Reading a nanobody interface on a transglutaminase-like protease

The binder covers a mostly helical surface on its target, a transglutaminase-like putative cysteine protease from Pseudomonadota. The patch includes several phenylalanines, an aspartate, two arginines and a short alanine-threonine-proline stretch of loop.

Target sequence: MAEKILKDEILDGSAFEVVLGSRYCDTDRLADFAWKNFSATPLGWPRVQAIVDFVHSRIVFNYEKADPLRTAFGGFNDRTGVCRDFAHLAITLCRCMSIPTRYCTGYLGDIGVPKDPNPMDFSAWCEVYFSGRWCTVDARHNTPRIGRILMATGRDATDVDLSTAFGPAVMKRFEVATEELTG

Starting nanobody (VHH): QVQLVESGGGLVQAGGSLRLSCAASGRSLSTYSMAWFRQAPGKEREFVAAVNWDGRTHYADSVKGRFTISRDNAKNTVFLQMNSLKPEDTAVYYCAAGPNFTPDSGLDIVIYWGQGTQVTVSS

Modelled complex:
Amino acid sequence: MAEKILKDEILDGSAFEVVLGSRYCDTDRLADFAWKNFSATPLGWPRVQAIVDFVHSRIVFNYEKADPLRTAFGGFNDRTGVCRDFAHLAITLCRCMSIPTRYCTGYLGDIGVPKDPNPMDFSAWCEVYFSGRWCTVDARHNTPRIGRILMATGRDATDVDLSTAFGPAVMKRFEVATEELTG
Amino acid sequence: QVQLVESGGGLVQAGGSLRLSCAASGRSLSTYSMAWFRQAPGKEREFVAAVNWDGRTHYADSVKGRFTISRDNAKNTVFLQMNSLKPEDTAVYYCAAGPNFTPDSGLDIVIYWGQGTQVTVSS
Repeated sequence: MAEKILKDEILDGSAFEVVLGSRYCDTDRLADFAWKNFSATPLGWPRVQAIVDFVHSRIVFNYEKADPLRTAFGGFNDRTGVCRDFAHLAITLCRCMSIPTRYCTGYLGDIGVPKDPNPMDFSAWCEVYFSGRWCTVDARHNTPRIGRILMATGRDATDVDLSTAFGPAVMKRFEVATEELTG
Repeated sequence: QVQLVESGGGLVQAGGSLRLSCAASGRSLSTYSMAWFRQAPGKEREFVAAVNWDGRTHYADSVKGRFTISRDNAKNTVFLQMNSLKPEDTAVYYCAAGPNFTPDSGLDIVIYWGQGTQVTVSS
């Protein structure tokens, strides 16, 4: 099933970047753990969900523990981080199991959930290539959400760091709000 | 998300029997493996029994032949039948869910834990 999913989902050469390790997605350090623990799960989306559930339970979100140098293996060991750390660990475990994934950054609004009184921040999540399309996977929240504004994708945070792309001062006044439109 | 709730614990005399239940809510865990762990006072939490998603079972050596794990996916529930209980079986018993369990599995792979149920076996 995993081999079939890989063959079905990788029909051109551009997909190789989504199954290999990268700067923050250090697949070589987590491959043994991933295979030992996820190779006996049902193939397909159940395996993706098991990985996502594991990452959600493993990492405790804490703004004060942000570390721009933390890799997926670092997040696995430290058990703390911010949205990028959840994304990096989920991506890395998926890639260890030959499941194509990519890093996503953007905003997530409060549509369909209780409104958060804090201003919306940049968020990170991932997408899994499944059945011919990129499917959203967010290990930090681990619930279906709507109202995402996708701004960039890449191999990991190296490719999509918006603060690096705009410089430190550009993002001082960037604020995004979303509202569900009804009737 | 997923919640695991144990029941069926209590006080029983040595040689007696007890049946633990663990009900899952939130969503189906039929694709997950389920296990029981236990923790005696002053001891580390240890593996007791598992039933994997494919139906295969594993038991710790200390409970083989006495305990039986089973699951009912339609009720989203896992059971531990404990027979021939000994005072050494006294512990808090925890239900656990994860991708796969073997007797060598550490606690790191557990995704969901229950709150635990006390089992006390008197001499």

Every complex described here is a computed model, and every outcome is a prediction drawn from such models, not a measurement. Numbering is sequential along each chain, not an antibody scheme. Each variant is built on and compared with the baseline, the best design so far.

1. The binder's T31, in CDR1, rests against the target's P42 and P46. What follows from changing T to G at position 31? The variant ranks far worse and is dropped. The model finds no reliable placement for it. Glycine has no side chain to cover the prolines, and it may also loosen the loop.

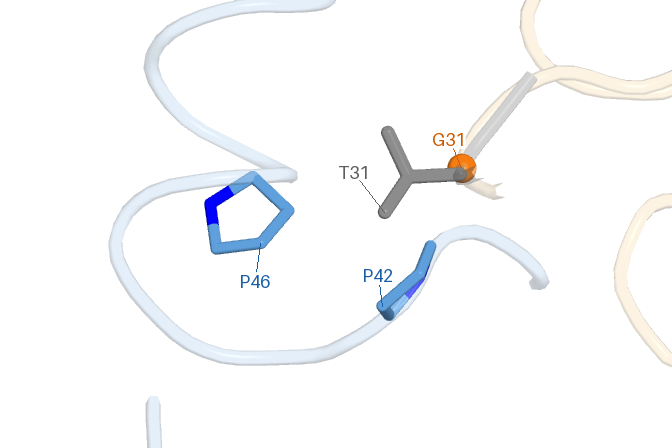
T to G at position 31 beside target P42 and P46, with the old side chain in gray, the new residue in orange and target residues in blue. The close-ups each come from a single predicted structure, whose polar contacts are dashed; the description keeps to bonds found in a majority of the models.

2. The binder's R27, in CDR1, forms a salt bridge with target D53, while its D108, in CDR3, pairs with target R58 and R79. How does R to E at position 27 fare together with D to G at position 108? This variant is predicted to bind far more weakly, so the baseline stays. Its binding geometry is uncertain. Glutamate could be repelled by target D53, but this pair alone cannot apportion the loss.

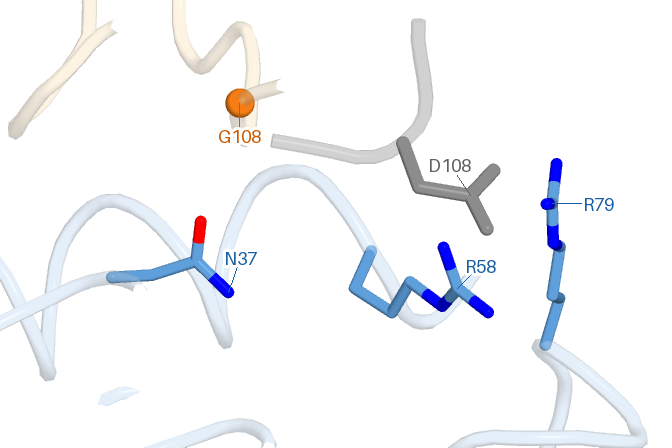
D to G at position 108, overlaid on the earlier design's pose, with target N37, R58 and R79.

3. In CDR2, the binder's W53 lies against target A40, T41 and P42 and hydrogen-bonds to the A40 backbone. What does W to Y at position 53 do? The change is expected to hurt badly and is not kept. No convincing complex emerges. Tyrosine is also aromatic, but probably cannot match the way the larger indole covers this loop while reaching its backbone.

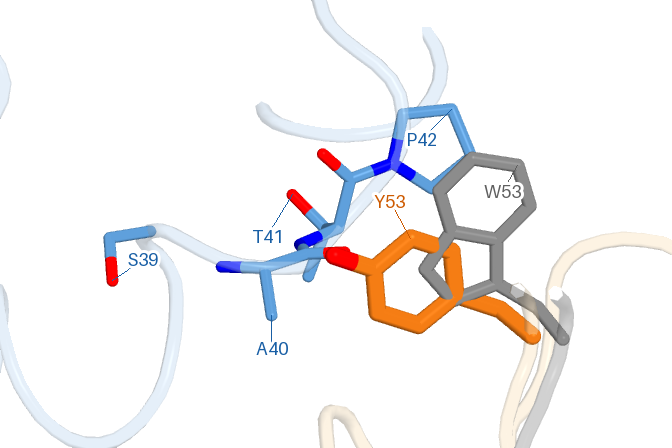
W to Y at position 53, overlaid on the earlier design's pose, with target S39, A40, T41 and P42.

4. While binder W53 covers that loop, P99 in CDR3 contacts target N37 and F38. What comes of W to F at position 53 plus P to L at position 99? The variant ranks lower, leaving the baseline in place, and its contacts cannot be read with confidence. Phenylalanine lacks a side-chain hydrogen-bond donor, and leucine gives up proline's rigidity. Either could matter.

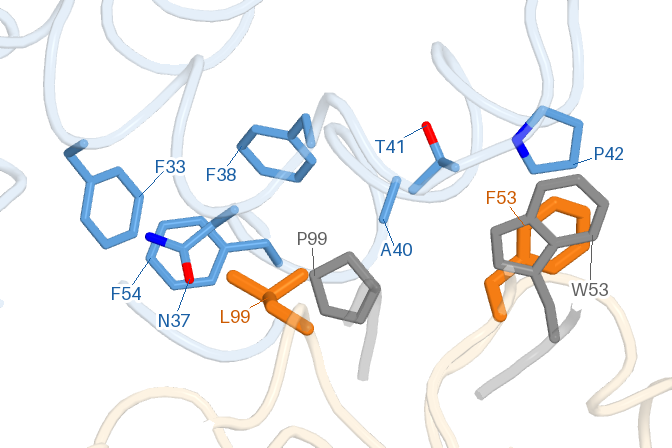
W to F at position 53 and P to L at position 99, with target residues including N37, F38, A40, T41 and P42.

5. Binder D108 makes salt bridges to target R58 and R79. What is the effect of D to G at position 108 alone? The variant ranks better and becomes the baseline. G108 only grazes target N37, but neighboring binder I109 gains a backbone hydrogen bond to N37, while binder W53 loses its packing against target A40. Glycine may let CDR3 settle in a way that offsets the lost salt bridges. The result also points to the change at position 27 as the likely problem in variant 2.

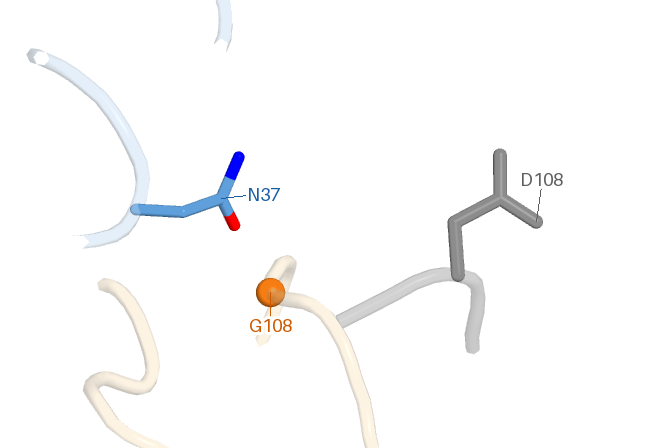
D to G at position 108 near target N37, with the old binder overlaid on the new pose.

6. In CDR3, binder I109 now sits among target F33, N37, F38 and F54, and binder Y112 leans on target D53. How do I to W at position 109 and Y to R at position 112 fare together? The result is expected to be a much weaker binder and is set aside. It has no dependable pose. Tryptophan may be too bulky for the space among the phenylalanines, though the arginine could also contribute.

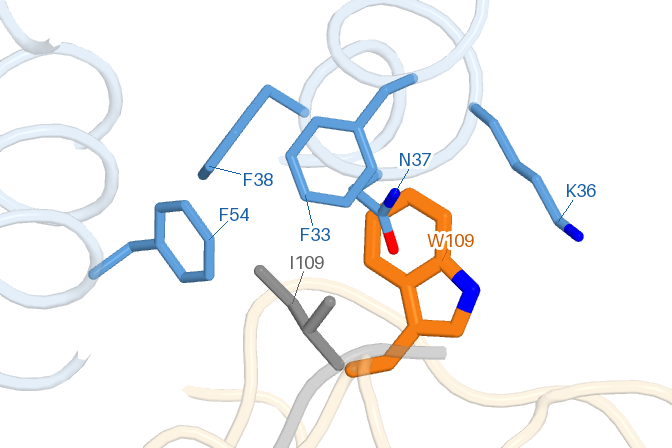
I to W at position 109, overlaid on the earlier design's pose, with target F33, K36, N37, F38 and F54.

7. The binder's N52, in CDR2, has no consistent contact with the target. What happens with N to R at position 52? This change is expected to help, and it joins G108 in the baseline. The arginine just brushes target A40, too little contact to explain the gain.

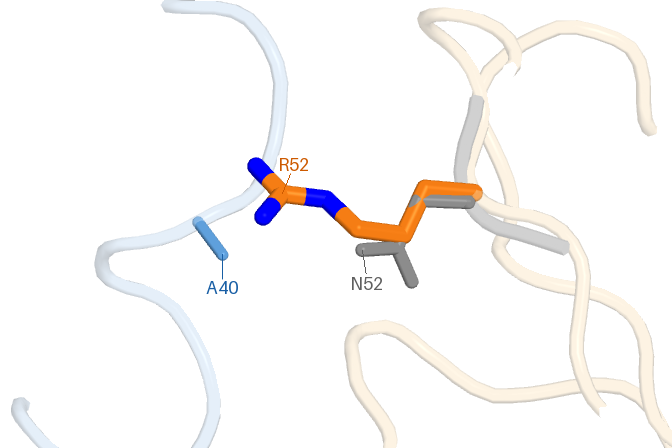
N to R at position 52 beside target A40.

8. Binder I109 contacts target F33, N37, F38 and F54, and its backbone hydrogen-bonds to N37. Where does I to P at position 109 leave the design? It ranks far lower, so isoleucine stays. The model cannot place this variant reliably. Proline constrains the backbone, lacks an amide hydrogen and has less reach, so it could disturb both bonding and packing.

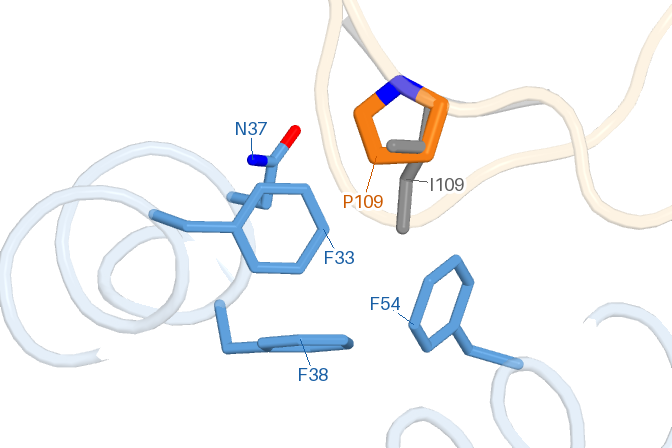
I to P at position 109, overlaid on the earlier design's pose, with target F33, N37, F38 and F54.

9. The binder's G106, in CDR3, makes no lasting target contact. What does G to P at position 106 bring? The variant is predicted to bind more weakly and is discarded. Proline makes no steady contact either, and the backbone hydrogen bond from binder I109 to target N37 disappears. Stiffening one position probably shifts the loop farther along.

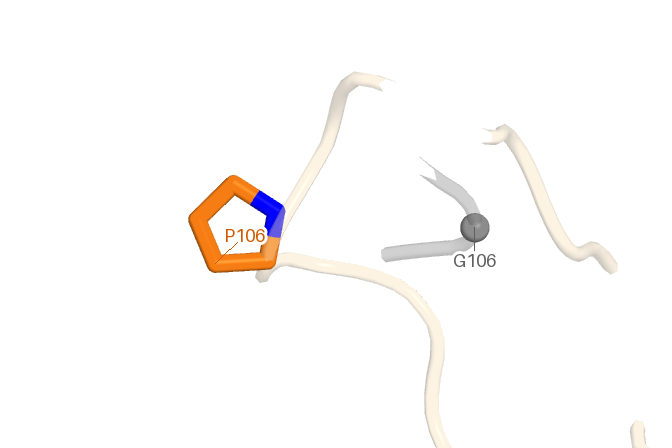
G to P at position 106, with the old binder overlaid on the new pose and no target residue near enough to draw.

10. Binder R27 touches target Q49 and pairs with D53, while binder T31 meets target P42 and P46. How does R to H at position 27 combine with T to W at position 31? The pair ranks far worse, and neither change is kept. H27 makes a hydrogen bond to target D53 in place of the salt bridge, and W31 contacts both prolines and target Q49. Lost charge or added bulk could be responsible.

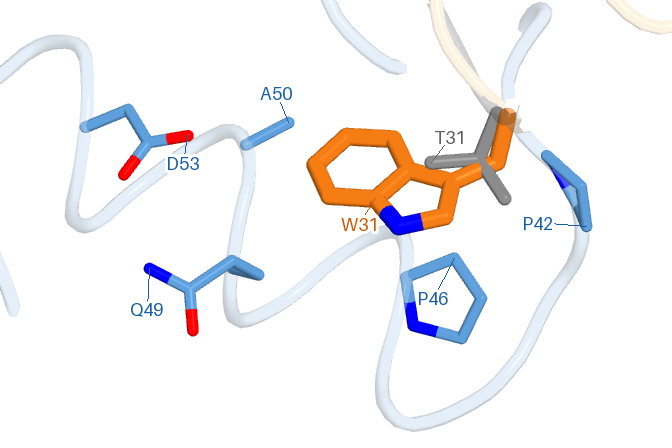
T to W at position 31, with target P42, P46, Q49, A50 and D53.

11. Binder T31 lies on the two target prolines, and binder I109 on target N37 and three phenylalanines. What about T to R at position 31 with I to V at position 109? Much weaker binding is predicted, and the baseline holds. No trustworthy pose is found. A long, charged arginine may suit the prolines poorly, and valine offers one carbon less for packing, but the effects cannot be separated.

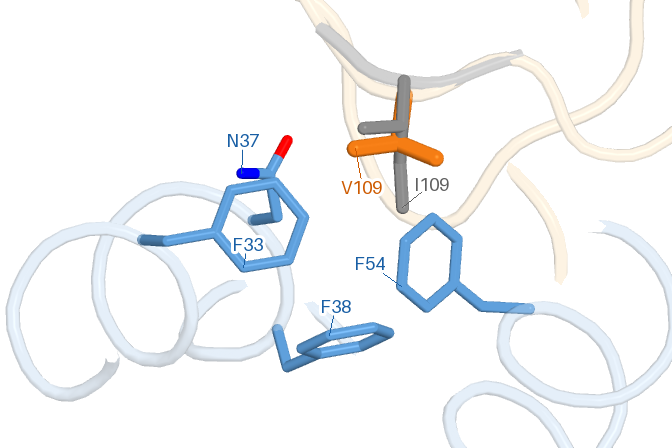
I to V at position 109, overlaid on the earlier design's pose, with target F33, N37, F38 and F54.

12. Binder T31 still contacts target P42 and P46. How does T to G at position 31 fare on a baseline carrying R52 and G108? It ranks worse, and threonine is retained. This time the complex can be read, with G31 only skimming target T41 and P42. That supports the idea that threonine supplies useful packing.

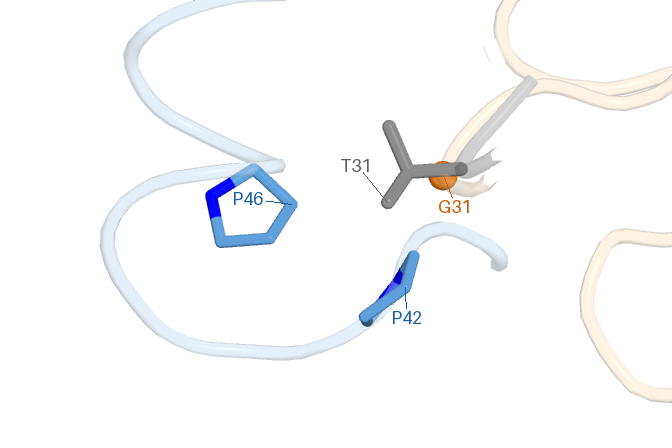
T to G at position 31, with target P42 and P46.

13. In CDR1, binder Y32 covers target A50 and hydrogen-bonds to D53. What results from Y to N at position 32? The variant is expected to be a far weaker binder and is not carried forward. N32 holds no steady target contact, and binder I109 loses its backbone bond to target N37. Asparagine is probably too short to stand in for the ring and its hydroxyl.

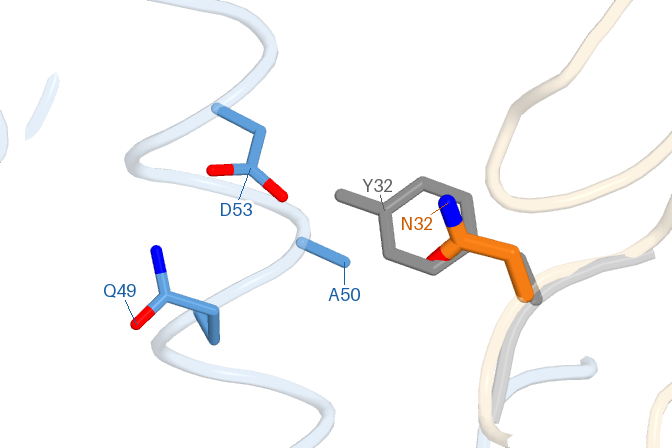
Y to N at position 32, with target Q49, A50 and D53.

14. Binder R27 lies against target Q49 and forms a salt bridge with D53. What does R to H at position 27 do by itself? The variant ranks far lower, so arginine remains. Histidine hydrogen-bonds to target D53, but it is shorter and mostly neutral. Together with the glutamate variant, this suggests that the position needs a long, positive side chain. It also means that the loss in variant 10 cannot be pinned on binder W31.

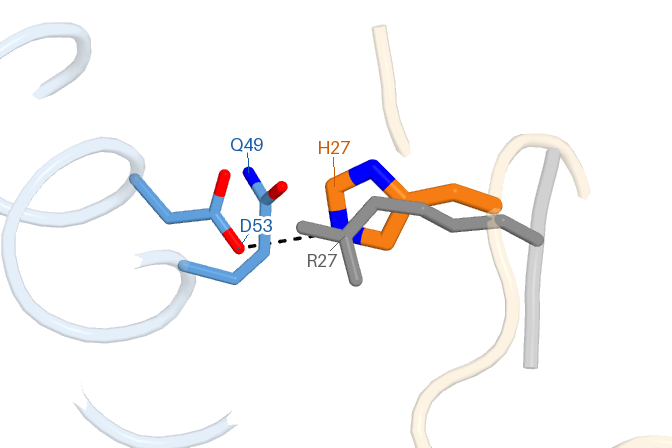
R to H at position 27, with target Q49 and D53.

15. Binder G108 lightly touches target N37, and binder Y112 rests on target D53. What is the outcome of G to D at position 108 with Y to W at position 112? The variant is predicted to bind more tightly and becomes the baseline. D108 regains its salt bridges to target R58 and R79, and W112 lies against target D53. Binder R27 loses its contact with target Q49, and binder I109 its backbone bond to target N37. Since glycine outranks aspartate in variant 5, the gain may come from the larger ring or from aspartate's new context, but neither change is isolated here.

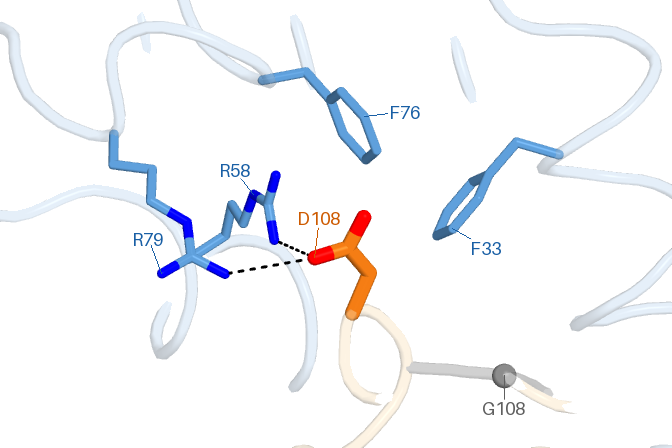
G to D at position 108, with the old binder overlaid on the new pose, beside target F33, R58, F76 and R79.

Variant 15 is the best design overall and ranks far better than the start, with a confidently modeled interface. With aspartate restored at position 108, its net changes are N to R at position 52 and Y to W at position 112.

Final sequence: QVQLVESGGGLVQAGGSLRLSCAASGRSLSTYSMAWFRQAPGKEREFVAAVRWDGRTHYADSVKGRFTISRDNAKNTVFLQMNSLKPEDTAVYYCAAGPNFTPDSGLDIVIWWGQGTQVTVSS

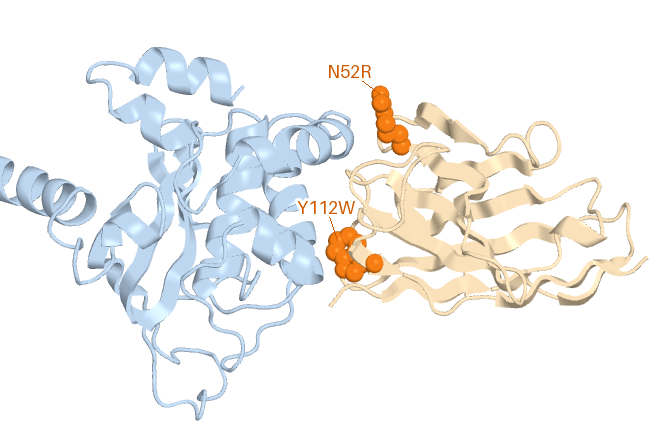
The whole final complex, with the target pale blue, the binder pale orange and the side chains that differ from the start as orange spheres.

The predictions favor a binder that surrounds target D53 with a positive R27, a hydrogen-bonding Y32 and packing from I111 and W112. Around the target's A40 to P42 loop, they favor a compact threonine at binder position 31, arginine at 52 and tryptophan at 53. In CDR3, P99 and I109 cover target N37 and nearby phenylalanines, and N100 bonds to the backbone of target K36. Binder position 108 can take glycine or aspartate depending on context, and the best design combines aspartate with W112.

The predictions disfavor removing the binder's positive charge at 27, shrinking its side chains at 31, 32 or 53, and placing proline at 106 or 109. Tryptophan and valine at 109 also appear in much lower-ranking variants, though only alongside other changes, so isoleucine is the best-supported choice there.